Side-chain swaps in a nanobody against a streptococcal SH3 domain-containing protein

The target is an SH3 domain-containing protein from Streptococcus.

Target sequence: MQNIPEQGSYTFNEVVEVKNEPKMSAPTEFTFEKGFKLGYYDKVLEADNYQWISYVSYGGLRRYVLIN

Starting nanobody, numbered sequentially along the chain: EVQLVESGGGLVQAGDSLRLSCTASGRSISTSMVAWFRQAPGKEREFVSVILVKSGSTDYADSVRGRFSISADSAKNTVYLQMNSLKPEDTAVYYCAVTASGSGYSPNPEKDFAHWGQGTQVTVSS

In silico complex, binder last:
């Protein structure tokens, strides 16, 4: 588990899959490439035995990214 | 210098389709987000759709989801917006915009987009 701020920016060190639910079984809805800087996440949570950050997409959808 | 040129706008009837194109020059868009925004007379500019060109991942405003489709041809440095089932409410000037490479989703979404086209008019009559 990472000790990260409850909101801020996050740069991905690998390809990450974005989901509409904080569950490993949820389908991938969007994919960020290695090195992409997500400018603003506003939520950090633990779910499904992993740590997630969450942001709102330009289309208004709440999205979740596994961070470990 | 990055420049974006939109094309494909026009006057159509409700229910028709149009395809918009946005061609970039001066830089490859392959690692950028490219979006379409629109502005109707008397209204604020609003988000329509975005593609992260490298992954091909897309997102849409709720008002167009299921009717509009965004795609990219990175070899041509071009992004397309296929607009189906057009409604009078879709009447607007459509702008394409591109982020700086490798970032997006800041607290002010319009400021993520460093370069903007001049716009193309879409008019949908009832």
């Amino acid at each position: 588990m990472q000790n990260i701020p409850e909101q801020g920016s996050y740069t991905f060190n690998e390809v990450v899959e974005v989901k509409n639910e904080p569950k490993m079984s949820a389908p991938t809805e969007f994919t960020f490439e290695k090195g992409f800087k997500l400018g603003y996440y506003d939520k950090v949570l633990e779910a499904d035995n992993y740590q997630w950050i969450s942001y709102v997409s330009y289309g208004g959808l709440r999205r979740y990214v596994l961070i470990n | 210098e990055v420049q974006l040129v939109e094309s494909g706008g026009g006057l159509v009837q409700a229910g028709d389709s149009l395809r918009l194109s946005c061609t970039a020059s001066g830089r490859s868009i392959s690692t950028s987000m490219v979006a379409w925004f629109r502005q109707a007379p008397g209204k604020e500019r609003e988000f329509v759709s975005v593609i992260l060109v490298k992954s091909g991942s897309t997102d849409y405003a709720d008002s167009v989801r299921g009717r509009f489709s965004i795609s990219a041809d990175s070899a041509k440095n071009t992004v397309y917006l296929q607009m189906n089932s057009l409604k009078p409410e879709d009447t607007a000037v459509y702008y394409c915009a591109v982020t700086a490479s490798g970032s997006g989703y800041s607290p002010n979404p319009e400021k993520d987009f460093a370069h903007w086209g001049q716009g193309t008019q879409v008019t949908v009559s009832s």

Every structure and binding outcome described here is a computational prediction, not a measurement.

The first design, G102D+D112E, is predicted to diminish binding sharply. In the parent, meaning the best design so far, CDR3 residue Gly102 forms a backbone hydrogen bond with the target's Lys37, and Asp112, also in CDR3, hydrogen-bonds to the target's Tyr58. The variant has no reliable bound structure, and this design alone cannot tell which swap is responsible. The parent stays.

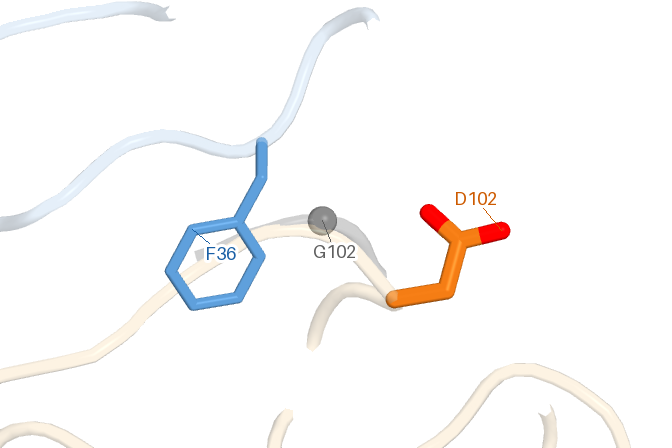
G102D near target Phe36, with the old side chain in gray, the new one in orange and target residues in blue. These views use one predicted model apiece and draw its polar contacts as dashes; the text counts only contacts that most of the models share.

S55N, in CDR2, is predicted to leave binding about the same. The nanobody's Ser55 rests against the target's Thr31 and hydrogen-bonds to its backbone, whereas asparagine only grazes target Phe30 and Thr31. That hydrogen bond seems dispensable, but the swap offers no gain and is not kept.

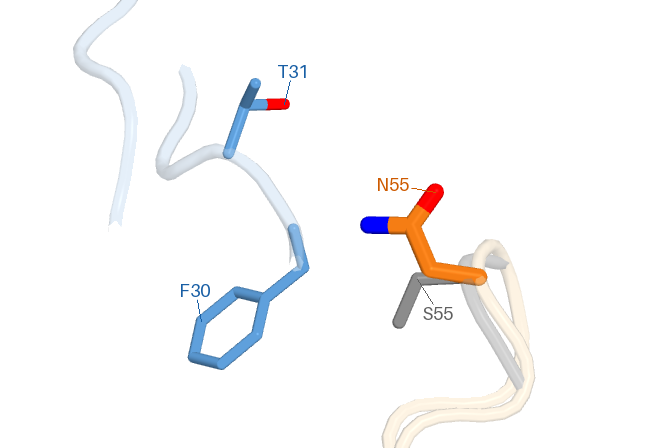
S55N beside target Phe30 and Thr31, with the old binder laid onto the new pose.

With G102W, predicted binding is essentially unchanged. Tryptophan keeps glycine's backbone hydrogen bond to target Lys37 and adds contact with target Glu33 and Phe36. There is evidently room for a large ring here, but touching more surface does not necessarily help. Gly102 remains.

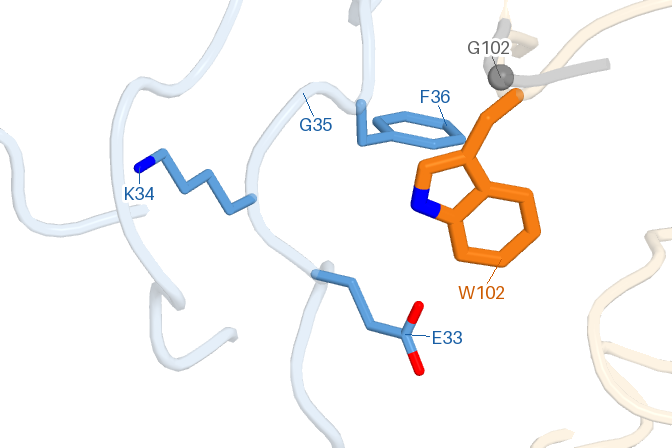
G102W with target Glu33, Lys34, Gly35 and Phe36.

D112E on its own is predicted to diminish binding greatly. Where the nanobody's Asp112 bonds to target Tyr58, glutamate yields no dependable pose. The charge is the same and the side chain just one methylene longer, so the reach of the carboxylate probably matters. This swap is enough to account for the first design's loss, leaving the effect of G102D unknown. It is discarded.

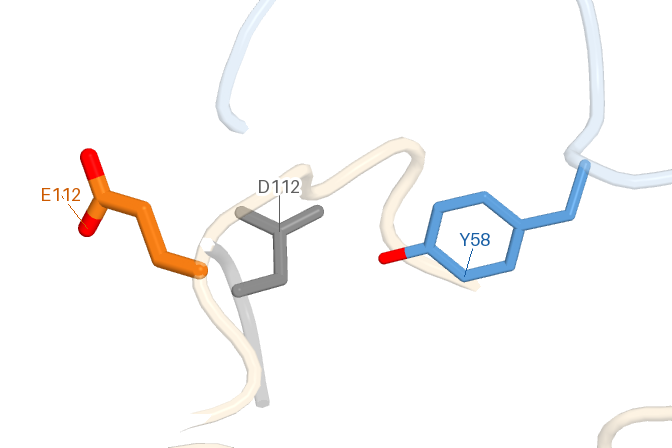
D112E near target Tyr58, with the variant laid onto the parent's pose.

T31H+T99S is predicted to boost binding. The nanobody's Thr31, in CDR1, has no lasting contact with the target, while histidine reaches far enough to hydrogen-bond to target Glu33. Position 99, in CDR3, makes no consistent contact as either threonine or serine. Elsewhere, the nanobody's Asp112 now also rests against target Tyr58. The new hydrogen bond is a tempting explanation, but neither swap can be credited alone. Both pass into the new parent.

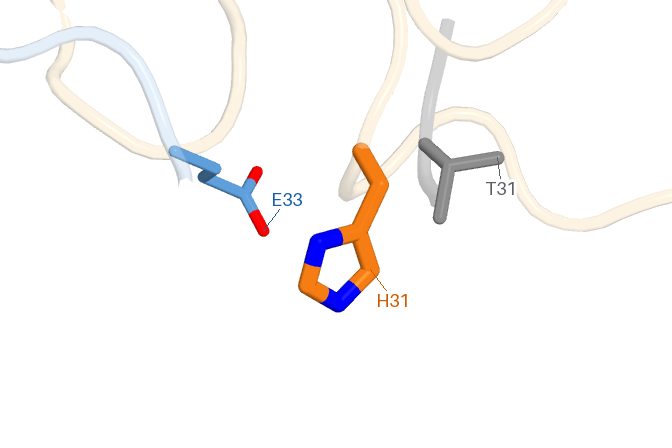
T31H with target Glu33.

Y105V is predicted to diminish binding severely. The parent's Tyr105, in CDR3, nestles among target Phe32, Phe36, Leu38, Tyr55, Ser57 and Tyr58, while its backbone hydrogen-bonds to Tyr40 and Tyr58. Valine only skims target Gly39, Tyr40, Tyr55 and Val56. The nanobody shifts, its Ser103 loses contact with target Lys37, and its Gly104 loses a backbone bond to target Gly39. Short and branched next to the backbone, valine probably cannot reach into this largely hydrophobic pocket. The parent is retained.

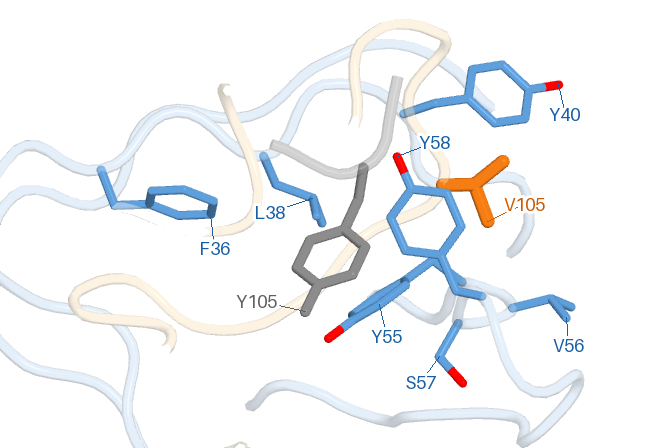
Y105V among target Phe36, Leu38, Tyr40, Tyr55, Val56, Ser57 and Tyr58.

For D59A+S106T, the prediction is greatly diminished binding. The parent's Asp59, in CDR2, hydrogen-bonds to target Ser57 and the backbone of target Gly59, while its Ser106, in CDR3, only brushes target Gly39 and Tyr40. No trustworthy pose emerges for the variant. Alanine cannot make aspartate's side-chain bonds, which makes it the likelier cause, though the swaps are not separated. Neither is kept.

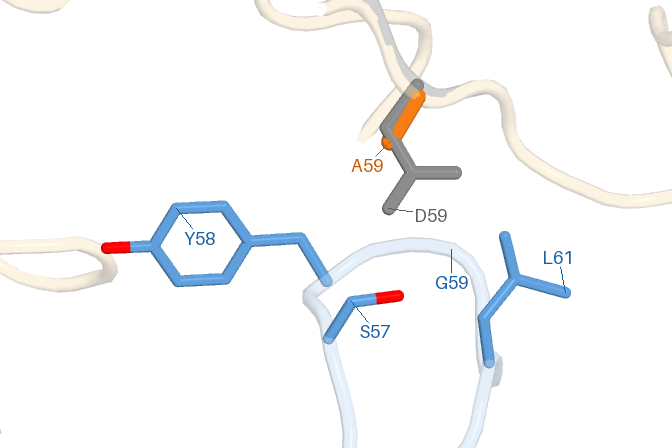
D59A near target Ser57, Tyr58, Gly59 and Leu61, with the variant laid onto the parent's pose.

S103K makes little difference to predicted binding. Serine and lysine at this CDR3 position both lie against target Lys37. Two neighboring positive charges might repel, but long, flexible side chains can presumably point their tips apart. Ser103 stays.

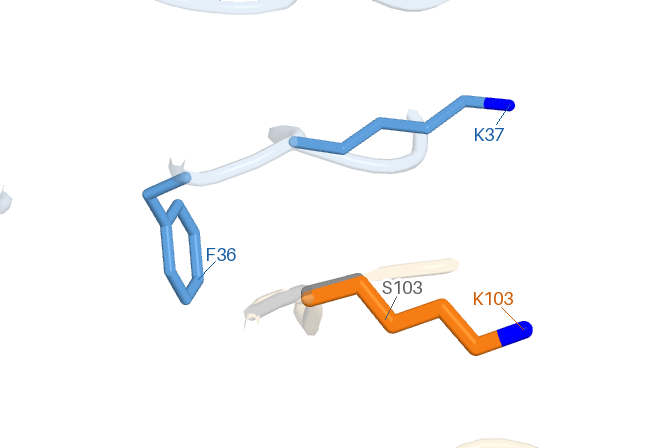
S103K with target Phe36 and Lys37.

D112N is predicted to diminish binding heavily. The parent's Asp112 both touches and hydrogen-bonds to target Tyr58, and with asparagine the complex can no longer be modelled with confidence. Asparagine has aspartate's size without its charge, and glutamate has the charge without the size, so the position appears to need both. The swap is dropped.

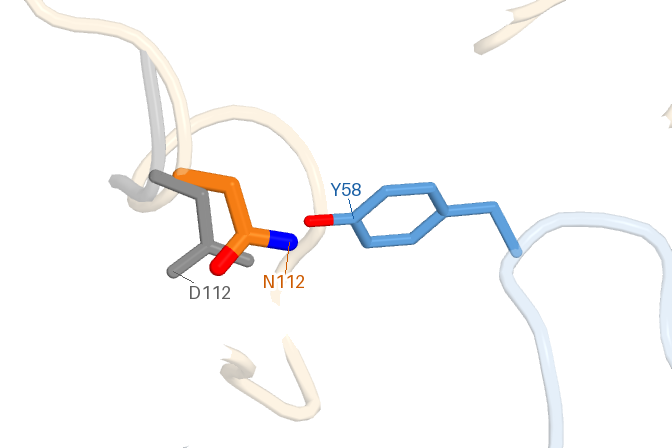
D112N near target Tyr58, with the variant laid onto the parent's pose.

H31N is predicted to hold binding roughly level. The nanobody's His31 hydrogen-bonds to target Glu33, whereas asparagine has no persistent contact. Since losing the bond costs so little, it is a doubtful explanation for the gain from T31H+T99S, which the contacts leave unresolved. His31 is retained.

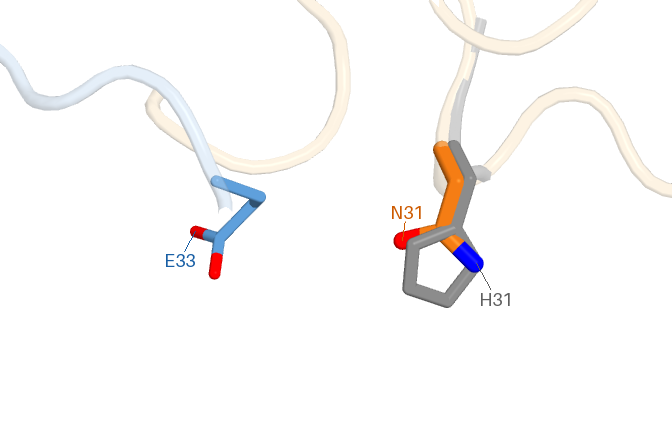
H31N with target Glu33.

S57L, in CDR2, is predicted to diminish binding. The nanobody's Ser57 sits against target Phe30, and so does leucine. A hydrophobic side chain beside an aromatic ring looks attractive, and the contacts do not explain the loss, though the extra bulk may crowd the site. The parent stands.

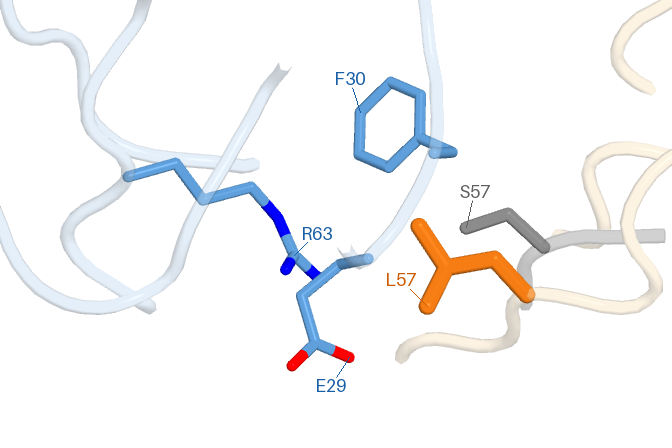
S57L with target Glu29, Phe30 and Arg63.

S57G is predicted to boost binding. Glycine only just reaches target Phe30, which serine lies against, but other nanobody residues gain contact: His31 and Lys54 with target Glu33, and Leu52 with target Phe32. Together with the leucine result, this suggests that less bulk, or glycine's freer backbone, lets CDR2 settle more closely. This design becomes the parent.

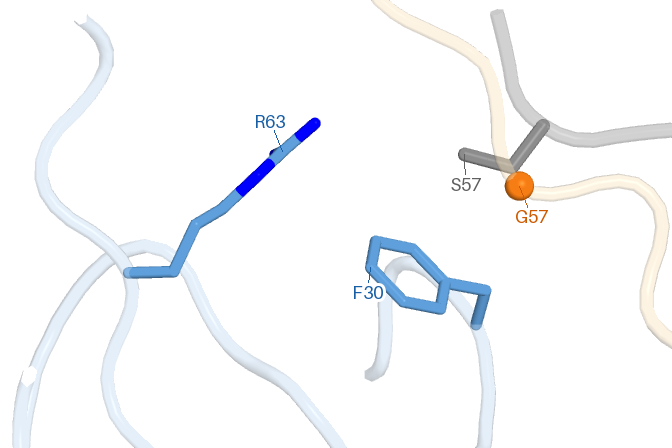
S57G with target Phe30 and Arg63.

S55T leaves predicted binding much as it is. Threonine preserves serine's contact with target Thr31 and the hydrogen bond to its backbone, although the nanobody's His31 lies less snugly against target Glu33. Position 55 seems to accept several small polar residues, and serine stays.

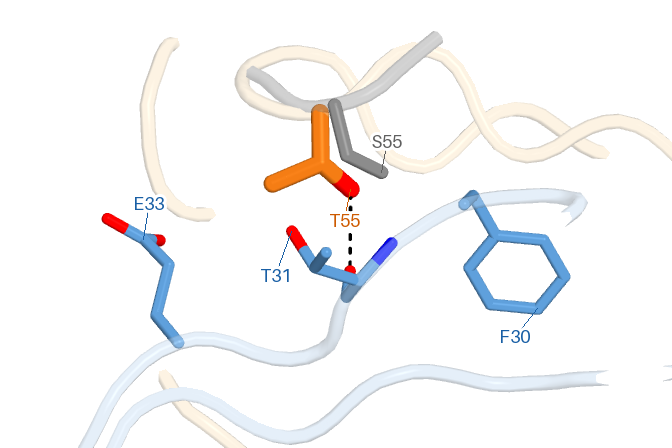
S55T with target Phe30, Thr31 and Glu33.

G102Y+S106D is predicted to diminish binding. On the nanobody, Tyr102 retains glycine's backbone bond to target Lys37 and adds contact with target Gly35 and Phe36. Ser106 lightly touches target Gly39, Tyr40 and Tyr58, while aspartate brushes only Gly39 and Tyr58. The nanobody's Asp112 also loses its close fit against Tyr58. Because tryptophan is tolerated at 102, the new charge at 106 is a reasonable suspect, but it is not tested alone. Both swaps are set aside.

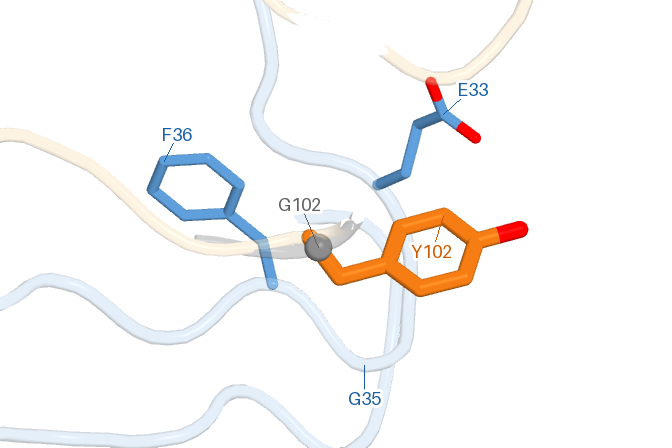
G102Y with target Glu33, Gly35 and Phe36.

D59G is predicted to diminish binding drastically. Glycine has no side chain to replace the bonds from the nanobody's Asp59 to target Ser57 and the Gly59 backbone, and no convincing pose is found. This single swap supports the suspicion that losing aspartate also undermines D59A+S106T. The parent is unchanged.

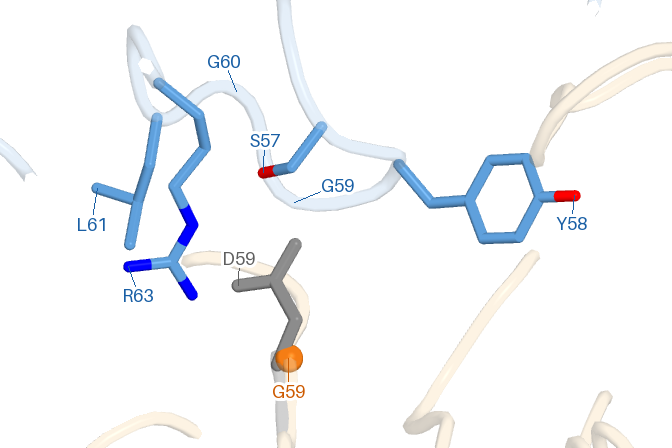
D59G near target Ser57 through Leu61 and Arg63, with the variant laid onto the parent's pose.

With D59R, the prediction is again steeply diminished binding. Arginine gives no reliable pose. It donates hydrogen bonds where aspartate accepts them from target Ser57 and Gly59, and it brings positive charge near target Arg63, which forms a salt bridge with Asp59 in the starting design. All the swaps here point to a need for a short, acidic acceptor, and Asp59 stays.

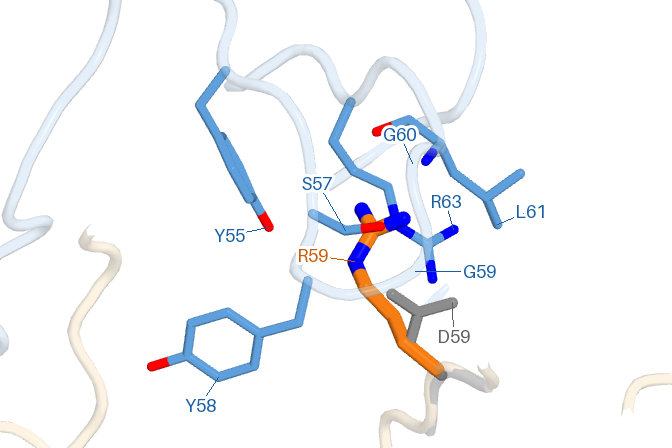
D59R near target Tyr55, Ser57 through Leu61 and Arg63, with the variant laid onto the parent's pose.

Y105L is predicted to boost binding. Like this parent's tyrosine, leucine contacts target Phe32, Leu38, Tyr55 and Tyr58 and makes backbone bonds to Tyr40 and Tyr58. It trades contact with target Ser57 for the more hydrophobic Phe36. Elsewhere, the nanobody's His31 and Ser55 fit less closely against target Glu33 and Thr31, respectively. Leucine is longer than valine and branches farther from the backbone, so the pocket seems to need hydrophobic reach more than an aromatic ring. The swap is kept.

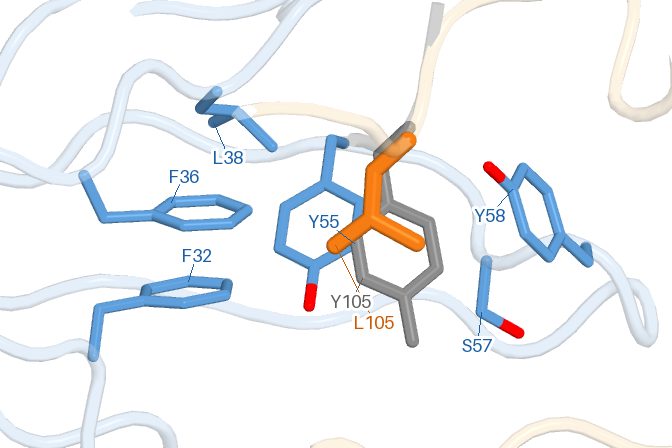
Y105L among target Phe32, Phe36, Leu38, Tyr55, Ser57 and Tyr58.

The best design overall carries T31H+S57G+T99S+Y105L. It is predicted to bind far better than the starting nanobody, with a confidently modelled interface.

Final sequence: EVQLVESGGGLVQAGDSLRLSCTASGRSISHSMVAWFRQAPGKEREFVSVILVKSGGTDYADSVRGRFSISADSAKNTVYLQMNSLKPEDTAVYYCAVSASGSGLSPNPEKDFAHWGQGTQVTVSS

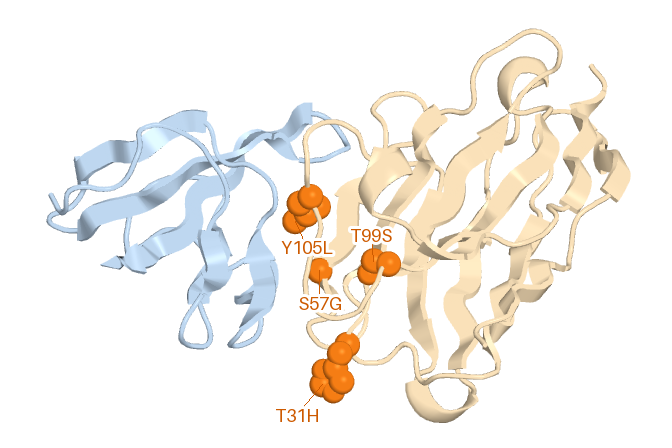
The final complex, with the target in pale blue, the nanobody in pale orange and side chains that differ from the start as orange spheres.

For this target, the predictions favor a binder that surrounds Tyr58 and fills the hydrophobic pocket beside it. The nanobody's Met33, Phe47, Val50, Pro109 and Phe113 enclose that tyrosine, and its Gly102 and Gly104 pair through their backbones with target Lys37 and Gly39, though of these only position 102 is varied. Three nanobody positions prove especially sensitive. Position 105 favors leucine in the pocket of target Phe32, Phe36, Leu38 and Tyr55. Position 112 favors aspartate against target Tyr58, and position 59 favors aspartate facing the target's Ser57 to Gly59 turn.

Nanobody position 57 does best with glycine beside target Phe30, and His31 with Ser99 is favored as a pair. Single swaps at 31, 55, 102 and 103 are tolerated without predicted gain. The predictions argue against valine at 105, leucine at 57, the G102Y+S106D combination, and replacing either key aspartate, even with a close chemical relative at 112.